Biochemist: The target is a bacterial DUF3127 domain-containing protein.

Its sequence is: MEMTGTITQVLPEKSGTSARGPWRKQEYVLELPGDFPKQVCFMVWGDRIDQFGIREGQELTVSFDLESREYNGRWYTDVKAWRIAPVGGAGEPGDDRVRDEPPPFDDEPPF

The starting nanobody, numbered sequentially along the chain, is: EVQLVESGGGLVQPGGSLRLSCAASGFTFLIYYMSWVRQAPGKGLEWIGRISDGGSPYYNPSLESLVTISRDNSKNTLYLQMNSLRAEDTATYYCARDYYGYFHDDDEYDFWGQGTTVTVSS

In silico complex, binder last:
Amino acid sequence: MEMTGTITQVLPEKSGTSARGPWRKQEYVLELPGDFPKQVCFMVWGDRIDQFGIREGQELTVSFDLESREYNGRWYTDVKAWRIAPVGGAGEPGDDRVRDEPPPFDDEPPF
Amino acid sequence: EVQLVESGGGLVQPGGSLRLSCAASGFTFLIYYMSWVRQAPGKGLEWIGRISDGGSPYYNPSLESLVTISRDNSKNTLYLQMNSLRAEDTATYYCARDYYGYFHDDDEYDFWGQGTTVTVSS
């Protein structure tokens, strides 16, 4: 799923250390364009926070998953970003660093 | 549907090594912290270690010298390498997805695999 808009807020990063180690979370507000603009709060976890480097005022296309969790009889929906792209540009997947940098040179026959 | 399928368990002699795999599907694996957990017969759950979305592991200090956790986000696969296995390492080994959301709590798992059984015996 994708949404496109302008980053209007970068909320304070939250972090901590649990019995299972350190964790980081950051939330952002994206304003969707239109006659009746809508705001969507989405989140980025862990190492993706630094990889995405989201700043206020950026125009982005955000690729996201929706997932809900029940708590005390109420459903909460998380908007979890996994890729961002500048408007009109190719997105950087949140895990594109799994591939080596730089790409290997292929010795392929010319045809 | 979220699925986690562990494999690679079996019978191994004391001092041996074993590599477990966890195949993930039905969710965006690359953005989740993942954990390995084990349960010995008649015992409670014991956390082995966690790996961040970017591949930085954090281990239970009591097991740190025996285990290595890695992941391949391009294959949606989590790995547990175990070395110098002992009879007390006999257990069912589970992979688990750490929770992310409104109620952040990386000490909570929202999905589990069925487990793979490791038996360390001569």
């Amino acid at each position: 799923m994708e949404m496109t808009g302008t980053i209007t807020q970068v909320l304070p990063e939250k972090s901590g250390t649990s019995a299972r180690g350190p964790w980081r979370k950051q939330e952002y507000v994206l304003e969707l364009p239109g006659d009746f603009p809508k705001q969507v709060c989405f989140m980025v976890w862990g190492d993706r926070i630094d990889q995405f480097g989201i700043r206020e005022g950026q125009e982005l296309t955000v690729s996201f998953d929706l997932e809900s969790r029940e708590y005390n009889g109420r459903w909460y929906t998380d908007v979890k970003a996994w890729r961002i792209a500048p408007v009109g540009g190719a997105g950087e997947p949140g895990d594109d660093r799994v591939r080596d940098e730089p790409p290997p040179f292929d010795d392929e026959p010319p045809f | 549907e979220v699925q986690l399928v562990e494999s690679g368990g079996g019978l191994v002699q004391p001092g041996g090594s074993l590599r477990l795999s966890c195949a993930a599907s039905g969710f965006t694996f690359l953005i989740y912290y993942m954990s390995w957990v084990r349960q010995a017969p008649g015992k409670g759950l014991e956390w082995i270690g966690r790996i961040s979305d970017g591949g930085s592991p954090y281990y239970n200090p009591s097991l740190e010298s025996l285990v290595t956790i890695s992941r391949d986000n391009s294959k949606n696969t989590l790995y547990l390498q175990m070395n110098s296995l002992r009879a007390e390492d006999t257990a069912t080994y589970y992979c688990a997805r750490d929770y992310y959301g409104y109620f952040h709590d990386d000490d909570e798992y929202d999905f589990w695999g069925q487990g793979t059984t490791v038996t360390v015996s001569s």

Structural biologist: All the structures and binding effects we discuss are computed predictions, not measurements.

Biochemist: The first trial puts arginine in place of the binder's Ser52, isoleucine in place of His104 and asparagine in place of Asp106. Would I regret ordering that?

Structural biologist: Probably; predicted binding is far worse, so the start remains the running best. Ser52, in CDR2, hydrogen-bonds to target Asp47. In CDR3, His104 rests against target Trp23 and Trp45, while Asp106 has no consistent partner. The variant cannot be placed reliably, and no single substitution can be blamed.

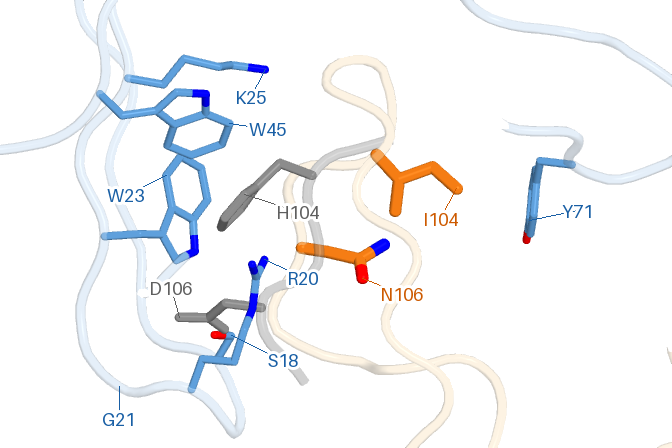
Isoleucine at 104 and asparagine at 106 near target Ser18, Trp23 and Trp45, with old side chains gray, new ones orange and target residues blue. Throughout, dashed lines are the polar contacts of just the one model drawn; only those that persist from model to model count as bonds in the text.

Biochemist: If built, would a variant with isoleucine in place of both Leu30 and Tyr100 beat the running best?

Structural biologist: Most likely, yes; predicted binding improves, and both substitutions carry forward. In CDR1, Ile30 keeps the backbone hydrogen bond to target Arg48 and adds packing against it. In CDR3, Ile100 preserves tyrosine's contact with target Trp45 and backbone bond to Lys80, and also packs against that lysine. Arginine and lysine have long hydrocarbon stems, which may suit these nonpolar neighbors. Binder Arg50 and Asp107 also gain hydrogen bonds to the target backbone at Gly21 and Ala19, respectively.

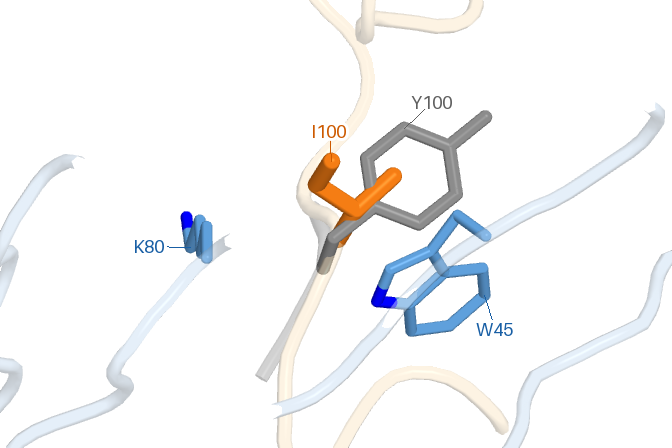
Isoleucine in place of Tyr100, beside target Trp45 and Lys80.

Biochemist: How does serine in place of Tyr102, with glycine in place of Phe103, compare with the running best?

Structural biologist: It is predicted to underperform. Ser102 keeps the backbone bond to target Asp78 and adds a side-chain one, but loses the bond to Lys25. Phe103 lies against target Arg69, Tyr71 and Tyr76, whereas glycine only grazes the tyrosines. Binder Ile100 also lets go of target Lys80, and His104 of target Trp23, suggesting that removing both rings loosens this stretch of CDR3.

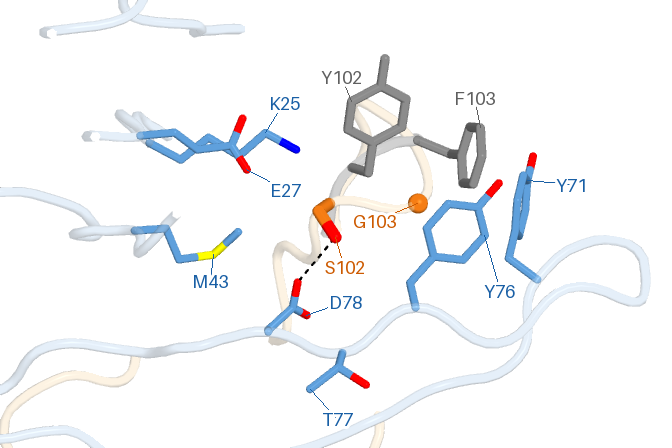
Serine at 102 and glycine at 103, with target Lys25, Tyr71, Tyr76 and Asp78.

Biochemist: Is valine in place of Gly101, plus asparagine in place of Tyr109, an order I'd regret?

Structural biologist: Probably; modelled binding drops sharply, with no dependable bound arrangement. In the running best, Gly101 bonds through its backbone to target Lys25, and Tyr109 both packs against and hydrogen-bonds to target Arg20. Valine may crowd the CDR3 loop, and asparagine cannot offer arginine an aromatic face.

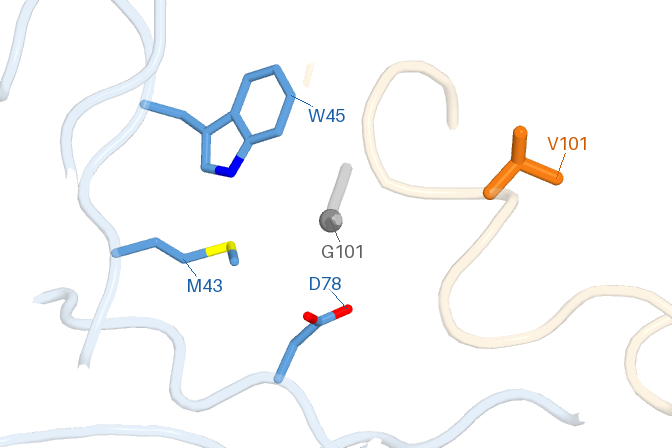
Valine in place of Gly101, overlaid on the earlier design's pose, with target Met43, Trp45 and Asp78.

Biochemist: Suppose we had phenylalanine in place of Asp105 and glutamate in place of Asp107. Would that beat the running best?

Structural biologist: Most likely; it is predicted to bind better and becomes the running best. Asp105 has no stable contact, while Phe105 reaches target Tyr71, plausibly a favorable meeting of rings. Glu107 retains only the backbone bond to target Arg20, giving up the salt bridge and packing there and the bonds to Ser18 and Ala19. Binder Tyr33 gains contact with target Trp45. The new packing may outweigh those losses, though the substitutions aren't tested separately.

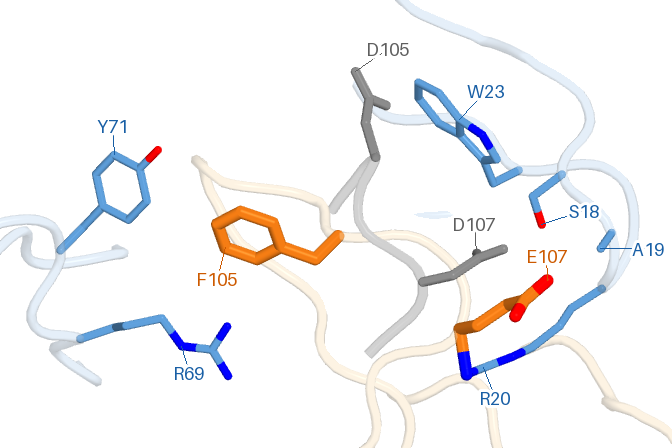
Phenylalanine at 105 and glutamate at 107, with target Ser18, Ala19, Arg20 and Tyr71.

Biochemist: Evaluate glycine in place of Asp53 together with phenylalanine in place of Tyr58.

Structural biologist: The predictions put it far below the running best, without settling on a complex. In CDR2, Asp53 forms a salt bridge with target Arg48 and bonds to the backbone of Asp47 and Arg48, despite sharing Asp47's charge. Glycine has no side chain to do that. Tyr58 covers target Arg20, Gly21 and Pro22; phenylalanine keeps the ring, but the missing hydroxyl could matter too.

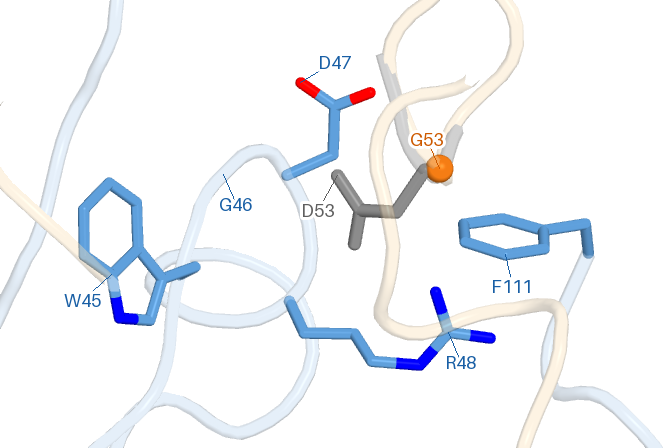
Glycine in place of Asp53, superimposed on the earlier pose, with target Gly46, Asp47 and Arg48.

Biochemist: Would I regret tyrosine in place of Thr28 and lysine in place of Ser52?

Structural biologist: Probably; computed binding gets worse. Tyr28 still meets target Trp82, but trades threonine's hydrogen bond to Asp65 for packing. Lys52 replaces serine's hydrogen bond to target Asp47 with packing and a salt bridge, while binder Gly54 loses its backbone bond to that aspartate. Small hydroxyl side chains may fit these sites better, even when a longer one offers a complementary charge.

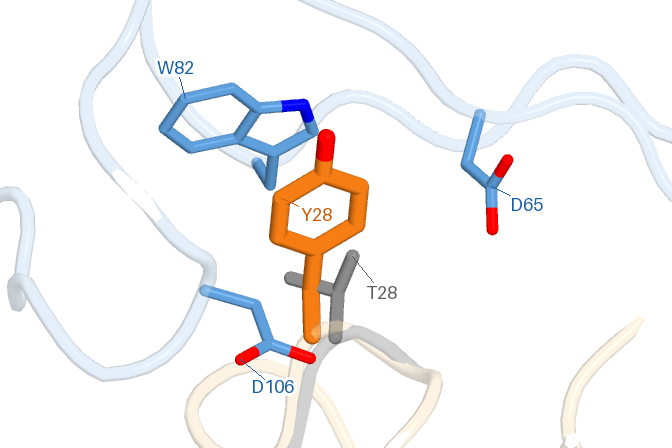
Tyrosine in place of Thr28, near target Asp65 and Trp82.

Biochemist: Take leucine in place of Ile30, leucine in place of Asp106 and aspartate in place of Glu107. Would that outdo the running best?

Structural biologist: Most likely, yes; modelled binding improves, and all three are kept. Leu30 contacts target Arg48 just as isoleucine does. Position 106 gives up packing against target Ser18, with leucine merely brushing Arg69, and binder Tyr33 loses target Trp45. Asp107, however, regains the hydrogen bond to target Ser18 and the salt bridge with Arg20. The shorter acid seems to position its charge better, though this trial doesn't isolate it.

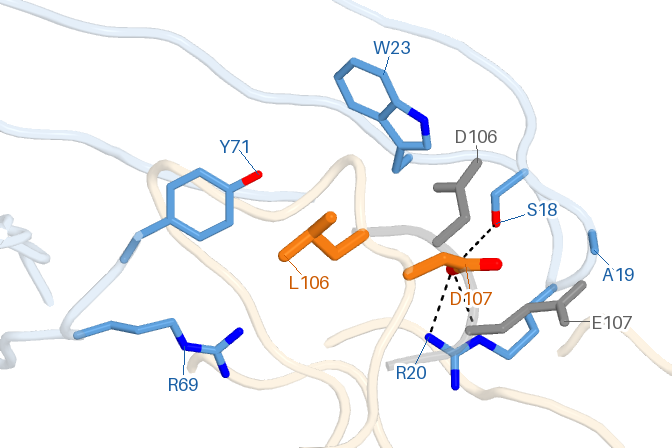
Leucine at 106 and aspartate at 107, with target Ser18, Arg20 and Arg69.

Biochemist: How does the binder fare with arginine in place of Gly101 and histidine in place of Tyr102?

Structural biologist: It is expected to underperform by a wide margin, and its placement is uncertain. Gly101 sits just within reach of target Met43, Trp45 and Asp78, where arginine may not fit. Tyr102 leans on target Tyr76 and bonds through its backbone to Asp78; histidine's smaller, more polar ring may pack less well.

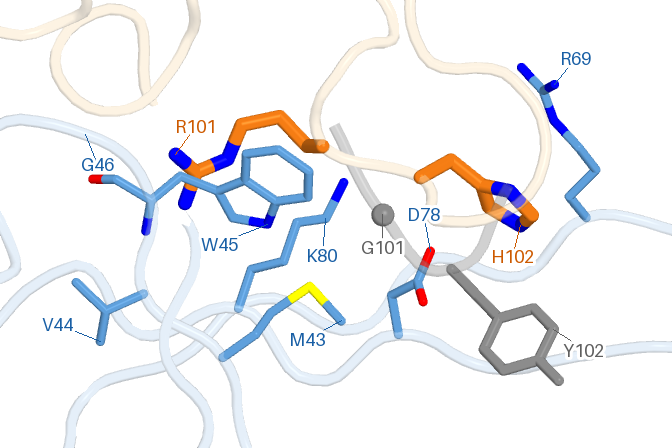
Arginine at 101 and histidine at 102, overlaid on the earlier pose, with target Met43, Trp45 and Asp78.

Biochemist: Would I be sorry to order glutamine in place of Leu30 with threonine in place of Asp107?

Structural biologist: Probably; predicted binding is weaker. Gln30 keeps leucine's contacts with target Arg48. Thr107 holds the backbone bond to target Arg20 but loses the salt bridge and the bond to Ser18. Binder Arg50 also exchanges its hydrogen bond to target Gly21 for packing. The missing negative charge is a plausible cause, although glutamine may contribute.

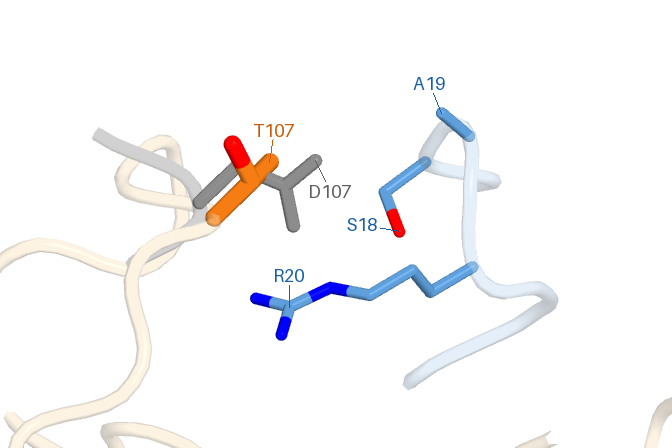
Threonine in place of Asp107, beside target Ser18, Ala19 and Arg20.

Biochemist: Built with alanine in place of Tyr99 and serine in place of Phe103, would it beat the running best?

Structural biologist: Probably not; it falls far short in the predictions, which give no trustworthy complex. Tyr99 packs against target Arg69 and hydrogen-bonds to Asp78, while Phe103 spans target Arg69, Tyr71 and Tyr76. Two small side chains presumably leave much of that surface uncovered.

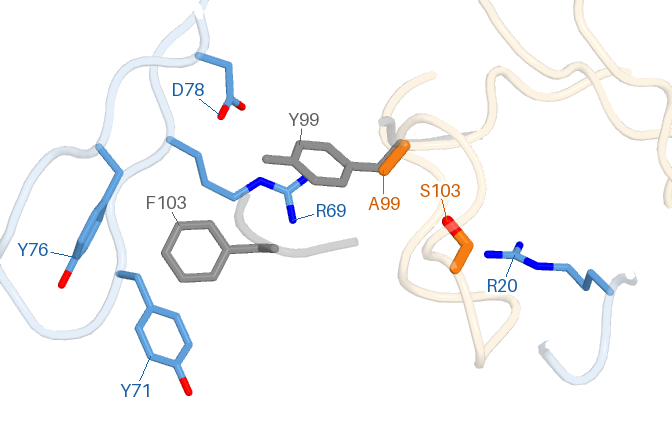
Alanine at 99 and serine at 103, set onto the earlier pose, with target Arg69, Tyr71, Tyr76 and Asp78.

Biochemist: Assess proline in place of Ile31 and phenylalanine in place of Tyr102.

Structural biologist: Computed binding is much poorer than the running best's, and the new contacts are unresolved. Ile31 rests on target Trp82, and proline could distort CDR1 by restricting its backbone. Phenylalanine could in principle keep Tyr102's packing with target Tyr76 and backbone bond to Asp78, but this pairing can't show that it is harmless.

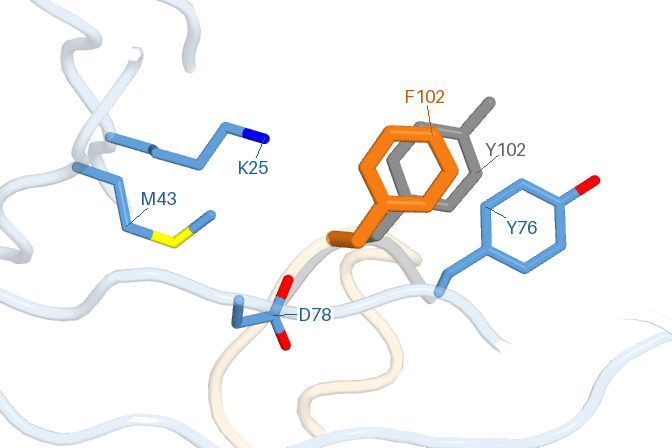
Phenylalanine in place of Tyr102, with target Lys25, Met43, Tyr76 and Asp78.

Biochemist: Is lysine in place of Thr28, with arginine in place of His104, something I'd regret?

Structural biologist: Probably; predicted binding is far worse. Lys28 stays against target Trp82 but loses the hydrogen bond to Asp65. Arg104 finds no lasting partner, whereas histidine lies against target Trp23 and Trp45, which may prefer a compact ring. Elsewhere, binder Asp53 and Phe103 lose packing with target Asp47 and Arg69, respectively, and Ile100 loses its backbone bond to target Lys80.

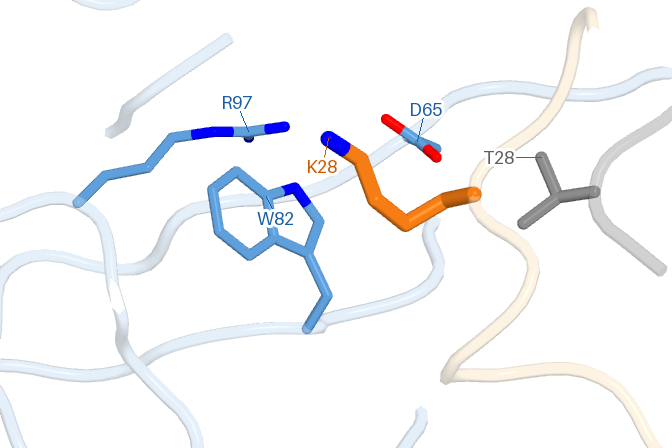
Lysine in place of Thr28, near target Asp65 and Trp82.

Biochemist: Would methionine in place of Arg50 and tryptophan in place of Phe103 overtake the running best?

Structural biologist: Probably not; expected binding is much weaker, with no clear docking position. Arg50, in CDR2, hydrogen-bonds to the backbone of target Arg20, Gly21 and Pro22, and methionine's side chain cannot donate such bonds. Tryptophan remains aromatic but may be too bulky for Phe103's place against target Arg69, Tyr71 and Tyr76.

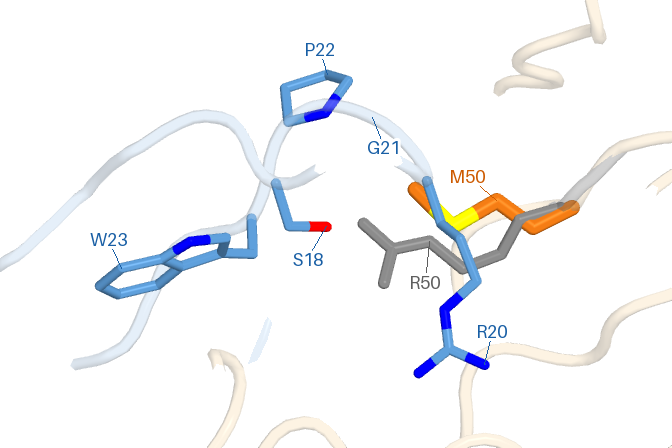
Methionine in place of Arg50, overlaid on the earlier pose, with target Arg20, Gly21 and Pro22.

Biochemist: How does serine in place of Thr28 compare, combined with methionine in place of both Gly101 and Phe103?

Structural biologist: It is predicted to underperform badly, and no reliable arrangement emerges. Serine keeps a hydroxyl for target Asp65 but lacks the methyl that may help against Trp82. Methionine adds bulk at 101 and removes the ring at 103. Every replacement of Gly101 fares poorly, consistent with limited room, though each comes with other substitutions.

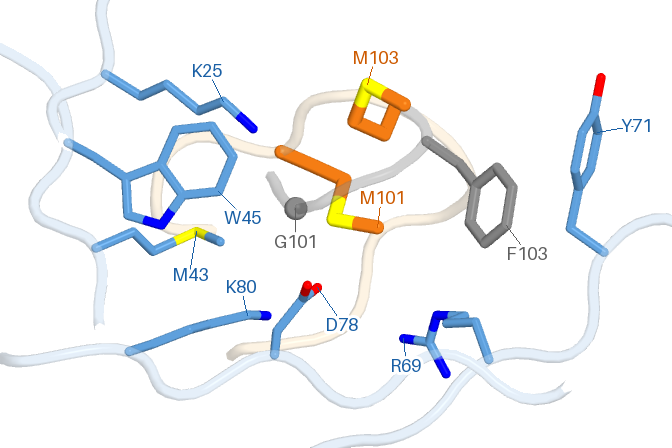
Methionines at 101 and 103, with target Met43, Trp45, Arg69 and Tyr71.

Biochemist: Would I regret ordering lysine in place of Phe103 and tryptophan in place of Asp107?

Structural biologist: Probably; modelled binding falls steeply, leaving the variant's position in doubt. Lysine would bring a positive charge to where phenylalanine meets target Arg69. Tryptophan would remove the acid that pairs with target Arg20 and bonds to Ser18. Either could account for the drop.

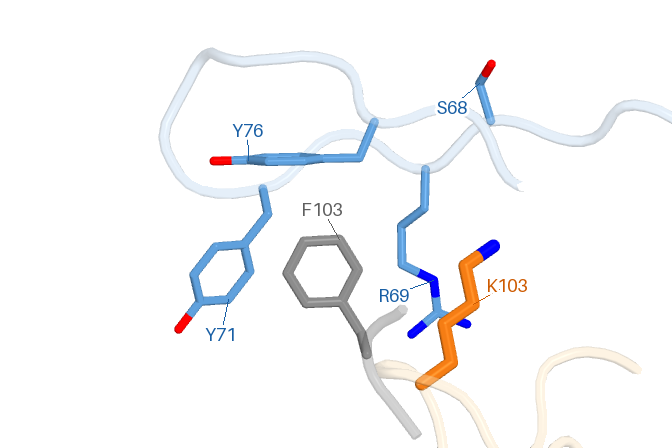
Lysine in place of Phe103, superimposed on the earlier pose, with target Arg69, Tyr71 and Tyr76.

Biochemist: With arginine in place of Gly55 and aspartate in place of Tyr99, would it beat the running best?

Structural biologist: Probably not; it is predicted to fall far short and has no convincing bound structure. Gly55, in CDR2, only skims target Asp47, and arginine might disturb that loop. Asp99 would remove the ring against target Arg69 and put a negative charge near target Asp78, possibly turning a hydrogen bond into repulsion.

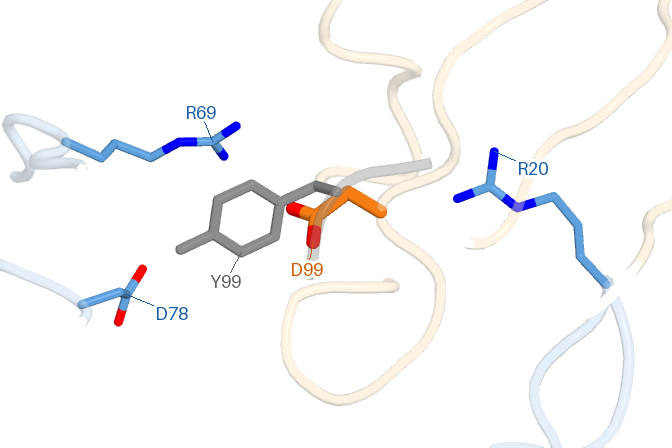
Aspartate in place of Tyr99, set onto the earlier pose, with target Arg20, Arg69 and Asp78.

Biochemist: Which design is best overall?

Structural biologist: The one from the eighth trial, which differs from the start by Ile100, Phe105 and Leu106. Its predicted binding is far better than the start's, with moderate confidence in the interface.

Its sequence is: EVQLVESGGGLVQPGGSLRLSCAASGFTFLIYYMSWVRQAPGKGLEWIGRISDGGSPYYNPSLESLVTISRDNSKNTLYLQMNSLRAEDTATYYCARDYIGYFHFLDEYDFWGQGTTVTVSS

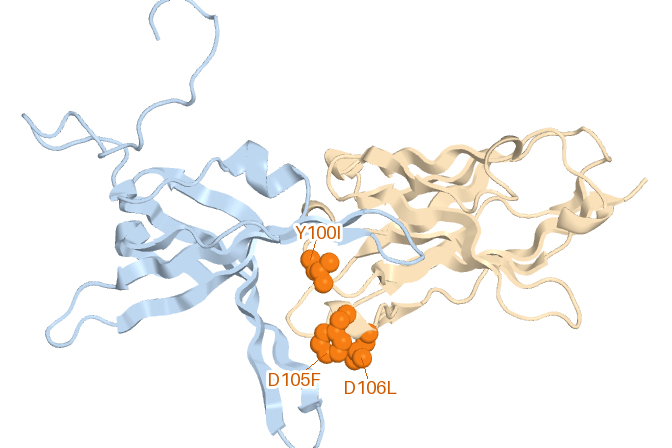
The final complex, with the target pale blue, the binder pale orange and side chains that differ from the start as orange spheres.

Biochemist: So what does this target want from a binder?

Structural biologist: The predictions favor aromatic and nonpolar side chains along CDR3: Tyr99, Tyr102, Phe103 and perhaps Phe105 for the target's Arg69, Tyr71 and Tyr76 patch, and Ile100 and His104 around target Trp45. They favor polar partners for the target loop around Arg20, namely binder Arg50, Asp107 and Tyr109. Target Asp47 and Arg48 suit the binder's small Ser52 and acidic Asp53, with leucine or isoleucine at 30. Binder Thr28 and Ile31 cover target Trp82, with threonine's hydroxyl serving target Asp65.

They disfavor bulk at 101, long side chains at 28 and 52, removing the rings at 99, 103 or 104, and neutralizing 50, 53 or 107. Because every trial combines substitutions, each of these preferences remains an inference.